# Substitutions in a nanobody against an Iridoviridae sulfhydryl oxidase

Target, a sulfhydryl oxidase from Iridoviridae: MYARANELYQQPIEVKVTTTTQGSSYDPDAFGPAFWFTFHNATTTYPNRPTIFVQDGMKKIIGNMPLLIPCLACKEHFFAFLKTVDLDQATSSRENLFKFFVDAHNYVNRRFMKPEMSLSDAKKMYGFDKPGVGSMVRITYS

Starting nanobody, numbered sequentially along the chain: QVQLVESGGGLVQAGGSLRLSCAASGSNFSEMSMGWYRQAPGKQRELVAAITFLGKLRYADSVKGRFTLSRDNAKNTVYLQMNSLKPEDTAVYYCNVFYRRSYWGQGTQVTVSS

Predicted starting complex, target first:
């Protein structure tokens, strides 16, 4: 992969990987940035008009996402959040799926007393309107 | 449904101390994230200190070392001990609780005179 020179004023996506001796890998501050980057970035490649097969697959992924969270209380809260979500609507299009993951991330950030991000800012950050080439990424090991 | 009772604000001389308290009503206190925000005139509300439902403390850089947040689970109460107060700390301080949604206190004025 080579640098995209026409993106001089676009900031890369910051992914902080915590390798410190100062905490558990089960701490949401440690695993969260990588967890959310993976999903936000992936949803930009979801079809605008998914087939029923693709949509059913994504519904199963979202419904079971809490199983990938190494924090029991976090799992329970995320399962509870998912009960409030219309997964048919959330997985019905690329835009709806992207919005779902922004909403989910904001819910979790509120639980951790962290700032929320608007849908508009998230779309800019992840290059939602410029699919197909991805975004520049900066990975910081600490 | 969560209801919040704030207390402890007032007027204090620079270098002095105040202790704010916020008592939350309702079940599931251990699942709540709780904290304090402040808003000075003409400024946006900002986080001062919080304790998450996992027990992790967060402080604004401007208050680290001077303010201490603590939690008494038996009383469903969070306390903000504010030491070495500065005129810049003058603001309305709001208790905030998150449990599936945000709940806000009515605010208590803290005024630090020079």
């Amino acid at each position: 992969m080579y640098a995209r020179a026409n993106e001089l004023y676009q900031q890369p996506i910051e992914v902080k990987v915590t390798t410190t001796t100062q905490g558990s890998s089960y701490d949401p501050d440690a695993f969260g940035p990588a967890f959310w980057f993976t999903f936000h970035n992936a949803t930009t490649t979801y079809p605008n008009r998914p087939t029923i097969f693709v949509q059913d697959g994504m519904k199963k992924i979202i419904g079971n996402m809490p199983l990938l969270i190494p924090c029991l209380a976090c799992k329970e809260h995320f399962f509870a959040f998912l009960k409030t979500v219309d997964l048919d609507q959330a997985t019905s299009s690329r835009e709806n799926l992207f919005k779902f993951f922004v909403d989910a991330h904001n819910y979790v950030n509120r639980r951790f007393m962290k700032p929320e991000m608007s849908l508009s800012d998230a779309k800019k950050m992840y290059g939602f309107d410029k699919p197909g080439v991805g975004s520049m990424v900066r990975i910081t090991y600490s | 449904q969560v209801q919040l009772v704030e207390s402890g604000g007032g007027l204090v001389q620079a270098g002095g101390s105040l202790r704010l308290s916020c008592a939350a009503s309702g079940s599931n206190f251990s699942e709540m994230s709780m904290g304090w925000y402040r808003q000075a005139p003409g400024k946006q509300r900002e986080l001062v200190a919080a304790i998450t439902f996992l027990g992790k403390l967060r402080y604004a850089d401007s208050v680290k070392g001077r303010f201490t947040l603590s939690r008494d689970n038996a009383k469903n109460t969070v306390y903000l001990q504010m030491n070495s107060l500065k005129p810049e700390d003058t603001a309305v301080y709001y208790c905030n609780v998150f449990y599936r949604r945000s709940y806000w206190g009515q605010g208590t004025q803290v005024t630090v005179s020079s």

All structures and outcomes described here are model predictions, and none has been checked by experiment.

## Trial 1: Ser33Gln

Ser33Gln, in CDR1, ranks far lower than the starting design, which remains the reference. Binder Ser33 hydrogen-bonds to the backbone of target Arg111 and rests against target Met113. With glutamine, the model cannot place the nanobody reliably, possibly because the longer side chain does not fit so near the target backbone.

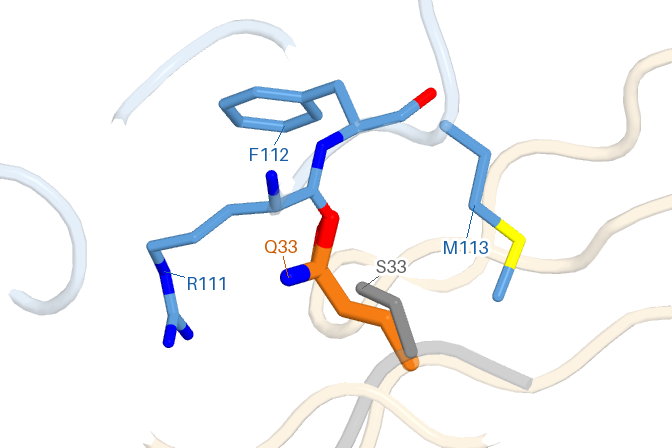
Ser33Gln, with the old side chain in gray, the new one in orange, and target Arg111, Phe112 and Met113 in blue. The close-ups each come from a single predicted structure, whose polar contacts are dashed; the discussion ignores those that don't recur across predictions.

## Trial 2: Arg58Asp and Asn96Thr

Combining Arg58Asp in CDR2 with Asn96Thr in CDR3 makes the nanobody less likely to bind, by the model. Binder Arg58 forms a salt bridge with target Asp29, hydrogen-bonds to the backbone of target Phe112 and lies against the like-charged target Lys114. Aspartate holds no lasting contact. At position 96, threonine exchanges a hydrogen bond to target Arg110 for packing against target Met113, and binder Tyr37 and Ser102 also lose their hydrogen bonds to that arginine.

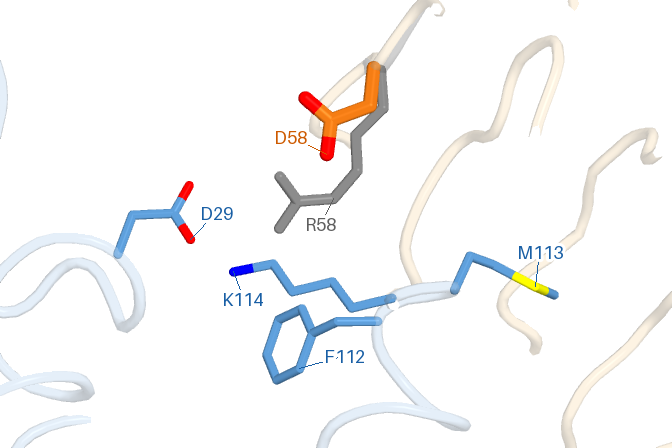
Arg58Asp with target Asp29, Phe112, Met113 and Lys114.

## Trial 3: Arg58Asp

On its own, Arg58Asp ranks lower than the reference. The arginine's contacts again disappear, so this substitution could account for the previous result without Asn96Thr. Although aspartate removes a positive charge beside target Lys114, it is probably too short to reach the target backbone and may be repelled by target Asp29.

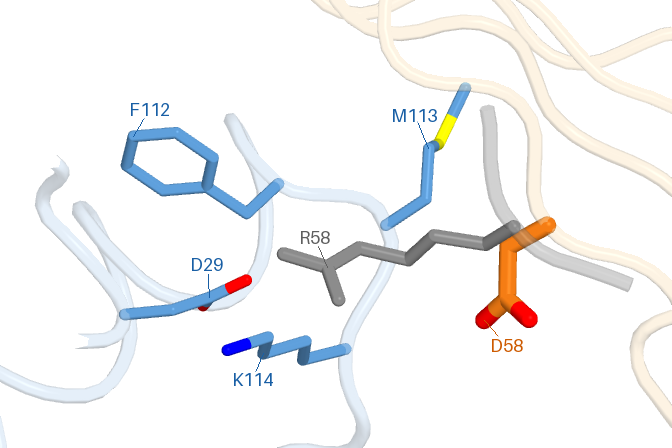
Arg58Asp alone, with target Asp29, Phe112, Met113 and Lys114.

## Trial 4: Ala50Met and Lys56Asn

The CDR2 pair Ala50Met and Lys56Asn ranks far lower, with no dependable binding geometry. In the reference, binder Ala50 touches target Met113, and binder Lys56 forms salt bridges with target Asp27 and Asp29. Methionine may crowd the first site, while neutral asparagine cannot pair charges at the second. The trial does not separate these effects.

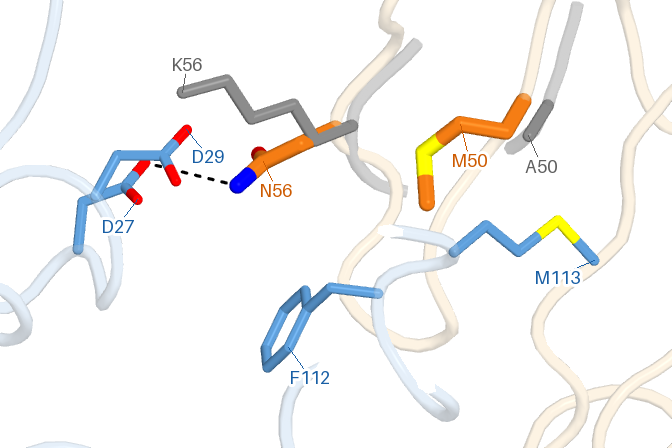
Ala50Met and Lys56Asn with target Asp27, Asp29, Phe112 and Met113.

## Trial 5: Asn96Tyr and Arg100Tyr

With Asn96Tyr and Arg100Tyr in CDR3, the design ranks higher and becomes the reference. Binder Tyr96 lies against target Met113, replacing the asparagine's hydrogen bond to target Arg110. Binder Arg100 only grazes the target, whereas Tyr100 settles onto the helical target residues His77 and Ala80. The added aromatic packing appears to outweigh the losses, which include the bonds from binder Tyr37 and Ser102 to target Arg110 and the contact of binder Leu54 with target Cys71. Neither substitution can be credited alone.

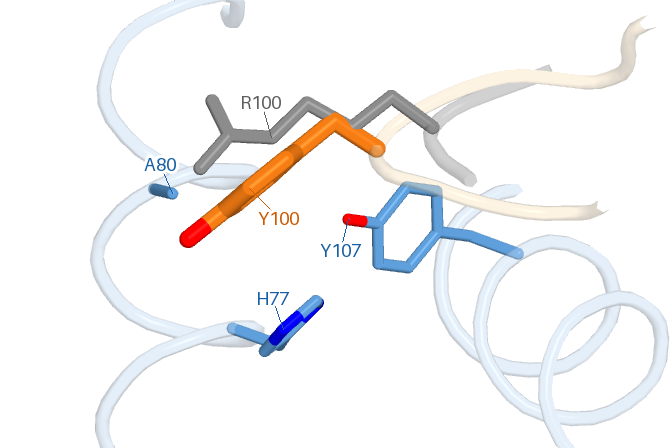
Arg100Tyr with target His77, Ala80 and Tyr107.

## Trial 6: Phe53Tyr

Phe53Tyr, in CDR2, ranks about level with the reference and is not retained. Either ring contacts target Ala73, Arg111 and Phe112, so the hydroxyl seems to add little. Packing around target Met113 shifts, and binder Glu31 approaches the like-charged target Glu76, without evident net effect.

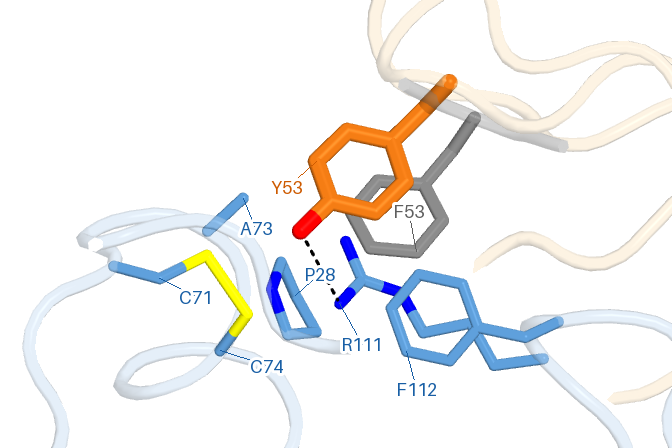
Phe53Tyr with target residues including Ala73, Arg111 and Phe112.

## Trial 7: Tyr100Asn

By the model, Tyr100Asn is less likely to bind than the reference. Asparagine gives up the packing against target His77 and Ala80 and merely brushes target Tyr107. Contacts regained by binder Glu31 and Phe53 do not compensate, suggesting that the ring at position 100 contributes in its own right.

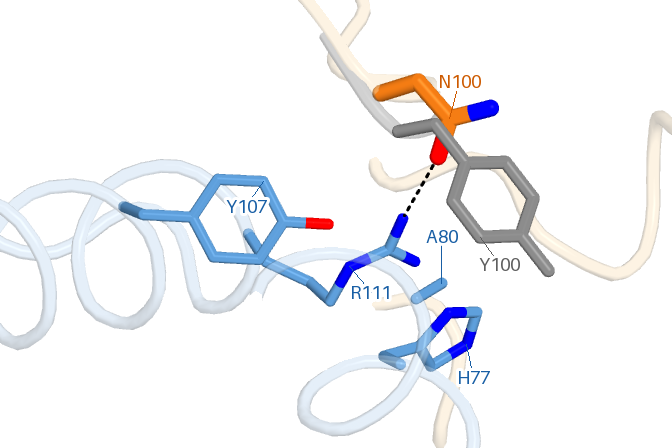
Tyr100Asn with target His77, Ala80, Tyr107 and Arg111.

## Trial 8: Phe98Asn

Phe98Asn, in CDR3, ranks higher and is carried forward. Asparagine loses the phenylalanine's contact with target Tyr107 but stays against target Arg110 and Arg111. Binder Tyr96 and Arg58 gain hydrogen bonds to the target backbone at Arg110 and Met113, respectively, and Arg58 is no longer close to the charge of target Lys114. A smaller, polar residue may suit the arginines and let neighboring side chains seat more closely.

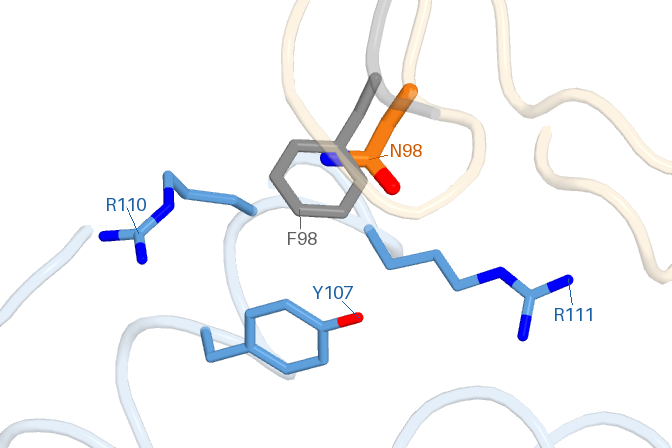
Phe98Asn with target Tyr107, Arg110 and Arg111.

## Trial 9: Leu54Tyr

The CDR2 substitution Leu54Tyr ranks lower than the new reference. Tyrosine preserves the leucine's packing against target Pro28 and Phe112 and adds a hydrogen bond to target Asp29, which also gains a salt bridge from binder Arg58. However, binder Lys56 loses its salt bridge to target Asp27. That loss or the ring's bulk may be responsible, but the contacts give no clear explanation.

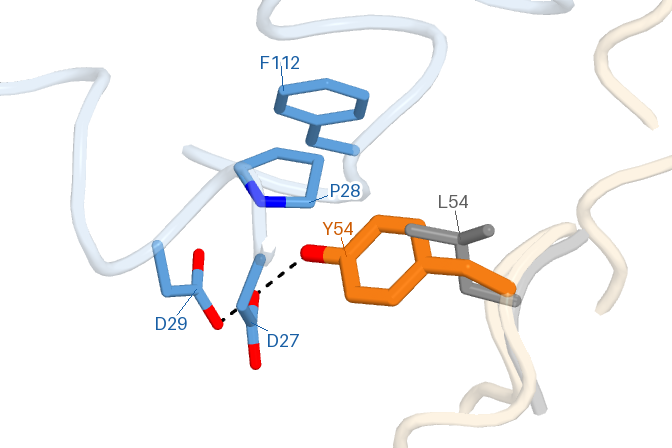
Leu54Tyr with target Asp27, Pro28, Asp29 and Phe112.

## Trial 10: Phe53Asp

Phe53Asp makes the nanobody more likely to bind, by the model, and enters the reference. A salt bridge to target Arg111 replaces the ring's packing against target Ala73, Arg111 and Phe112. Binder Leu47 loses contact with target Met113, and binder Tyr100 loses a backbone hydrogen bond to target Tyr107. Since tyrosine at position 53 makes little difference, charge pairing seems more valuable here than aromatic surface.

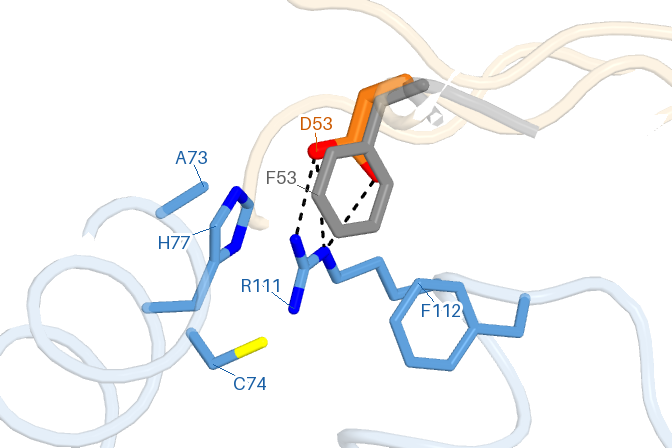
Phe53Asp with target residues including Ala73, Arg111 and Phe112.

## Trial 11: Met34Val

Met34Val, in CDR1, leaves the ranking essentially unchanged and is not adopted. Both side chains have only marginal contact with target Met113, consistent with a minor role at the interface.

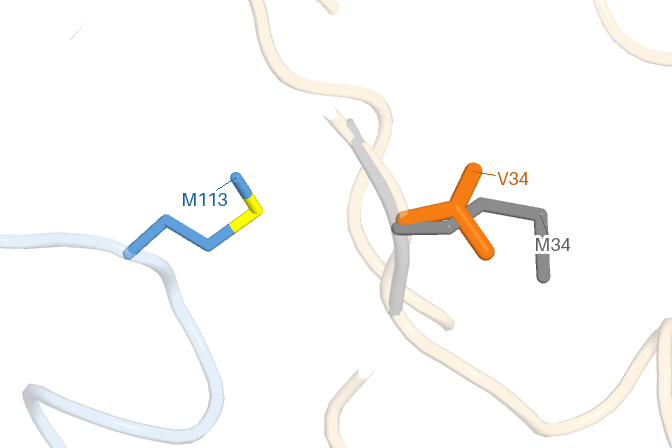
Met34Val with target Met113.

## Trial 12: Leu54Val and Tyr96Asn

Together, Leu54Val and Tyr96Asn rank far lower, and the model finds no convincing complex. The shorter valine may not reach target Pro28 and Phe112 as leucine does. Asparagine may forfeit the tyrosine's hydrogen bond to the backbone of target Arg110 and its packing against target Met113. Either substitution could be responsible, although the starting design does dock with Asn96.

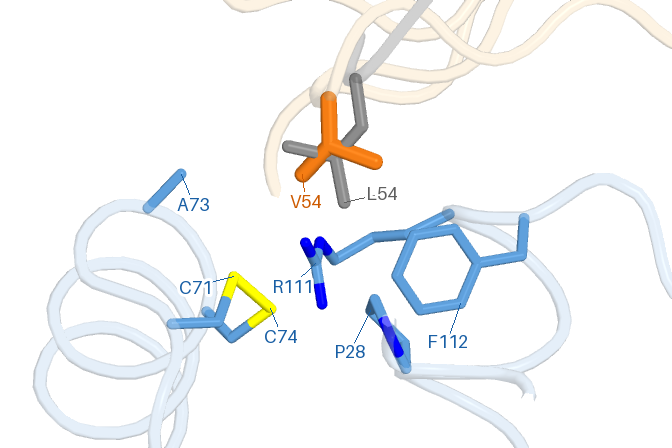
Leu54Val with target residues including Pro28, Cys71 and Phe112.

## Trial 13: Tyr100Asp and Ser102Asp

With Tyr100Asp and Ser102Asp in CDR3, the design is far less likely to bind, by the model. Binder Asp100 loses the tyrosine's hold on target His77 and Ala80, while binder Asp102, like serine, only skims target Arg110. Neither forms a salt bridge, so the pair apparently sacrifices packing for charges that find no partner.

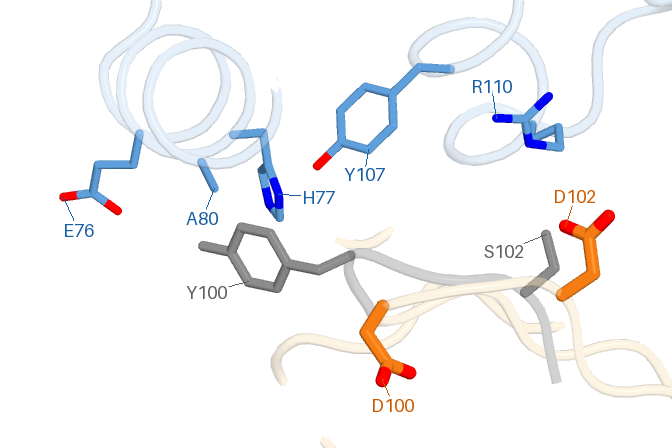
Tyr100Asp and Ser102Asp with target Glu76, His77, Ala80, Tyr107 and Arg110.

## Trial 14: Asn98Ala

Asn98Ala ranks far lower than the reference. Alanine still touches target Arg111 but no longer reaches target Arg110. The earlier gain from Phe98Asn therefore seems to reflect asparagine's intermediate size or polarity, rather than a simple preference for less bulk.

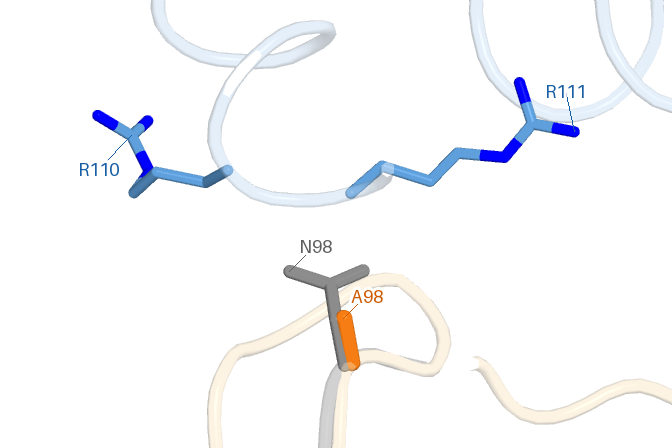
Asn98Ala with target Arg110 and Arg111.

## Trial 15: Ser33Asp

By the model, Ser33Asp is far less likely to bind. Serine's hydrogen bond to the backbone of target Arg111 gives way to a complex too uncertain to interpret. Aspartate might seem suited to an arginine, but the partner here is the backbone, which a larger, charged group probably fits poorly.

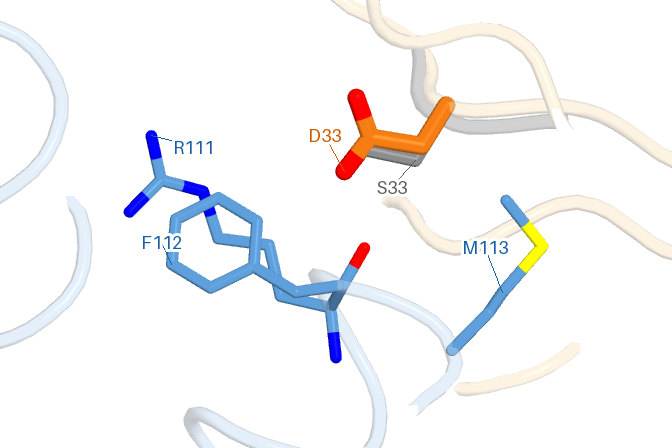
Ser33Asp laid onto the reference pose, with target Arg111, Phe112 and Met113.

## Trial 16: Ser33Arg

Ser33Arg also ranks far lower, with no reliable placement on the target. Neutral, negative and positive replacements all fare badly and all are larger than serine, which points to limited room around its hydrogen bond to target Arg111.

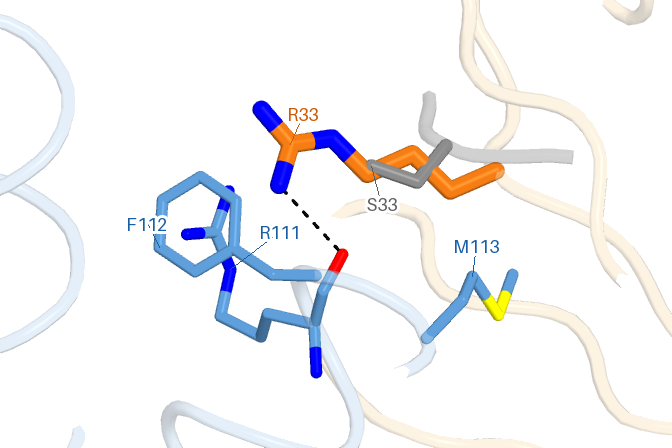
Ser33Arg with target Arg111, Phe112 and Met113.

## Final design and target preferences

The best design is the reference established in trial 10, carrying Phe53Asp, Asn96Tyr, Phe98Asn and Arg100Tyr. It ranks far higher than the start, and its interface is predicted with confidence.

Final sequence: QVQLVESGGGLVQAGGSLRLSCAASGSNFSEMSMGWYRQAPGKQRELVAAITDLGKLRYADSVKGRFTLSRDNAKNTVYLQMNSLKPEDTAVYYCYVNYYRSYWGQGTQVTVSS

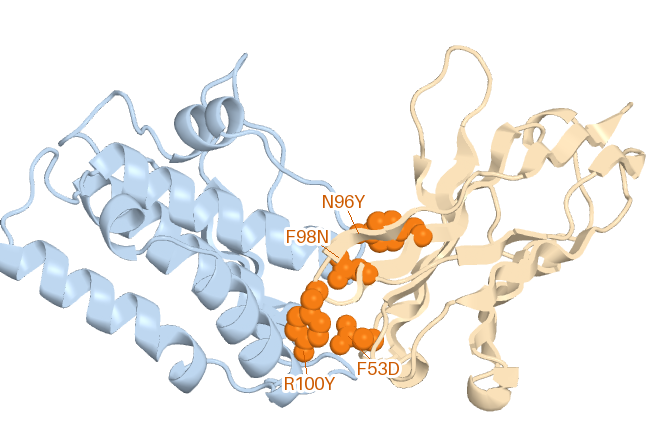
The final complex, with the target in pale blue, the binder in pale orange and the substituted side chains as orange spheres.

The predictions favor a binder that grips both the backbone and the side chains of the target stretch from Arg110 to Met113. Binder Ser33, Arg58 and Tyr96 hydrogen-bond to its backbone, an acidic residue at binder position 53 pairs with target Arg111, and a medium-sized polar residue at 98 lies against target Arg110 and Arg111. Binder Tyr37, Ala50 and Tyr96 surround target Met113, while binder Thr52 and the aliphatic Leu54 cover target Phe112. Beyond this stretch, the model prefers an aromatic ring at binder position 100 against target His77 and Ala80, and the positively charged binder Lys56 remains paired with target Asp27 and Asp29.

The predictions disfavor enlarging binder Ser33, reversing the charge at 58, placing tyrosine at 54, trimming 98 to alanine or removing the ring at 100. Among the positions tried, added negative charge is favored only where it forms a salt bridge with the target.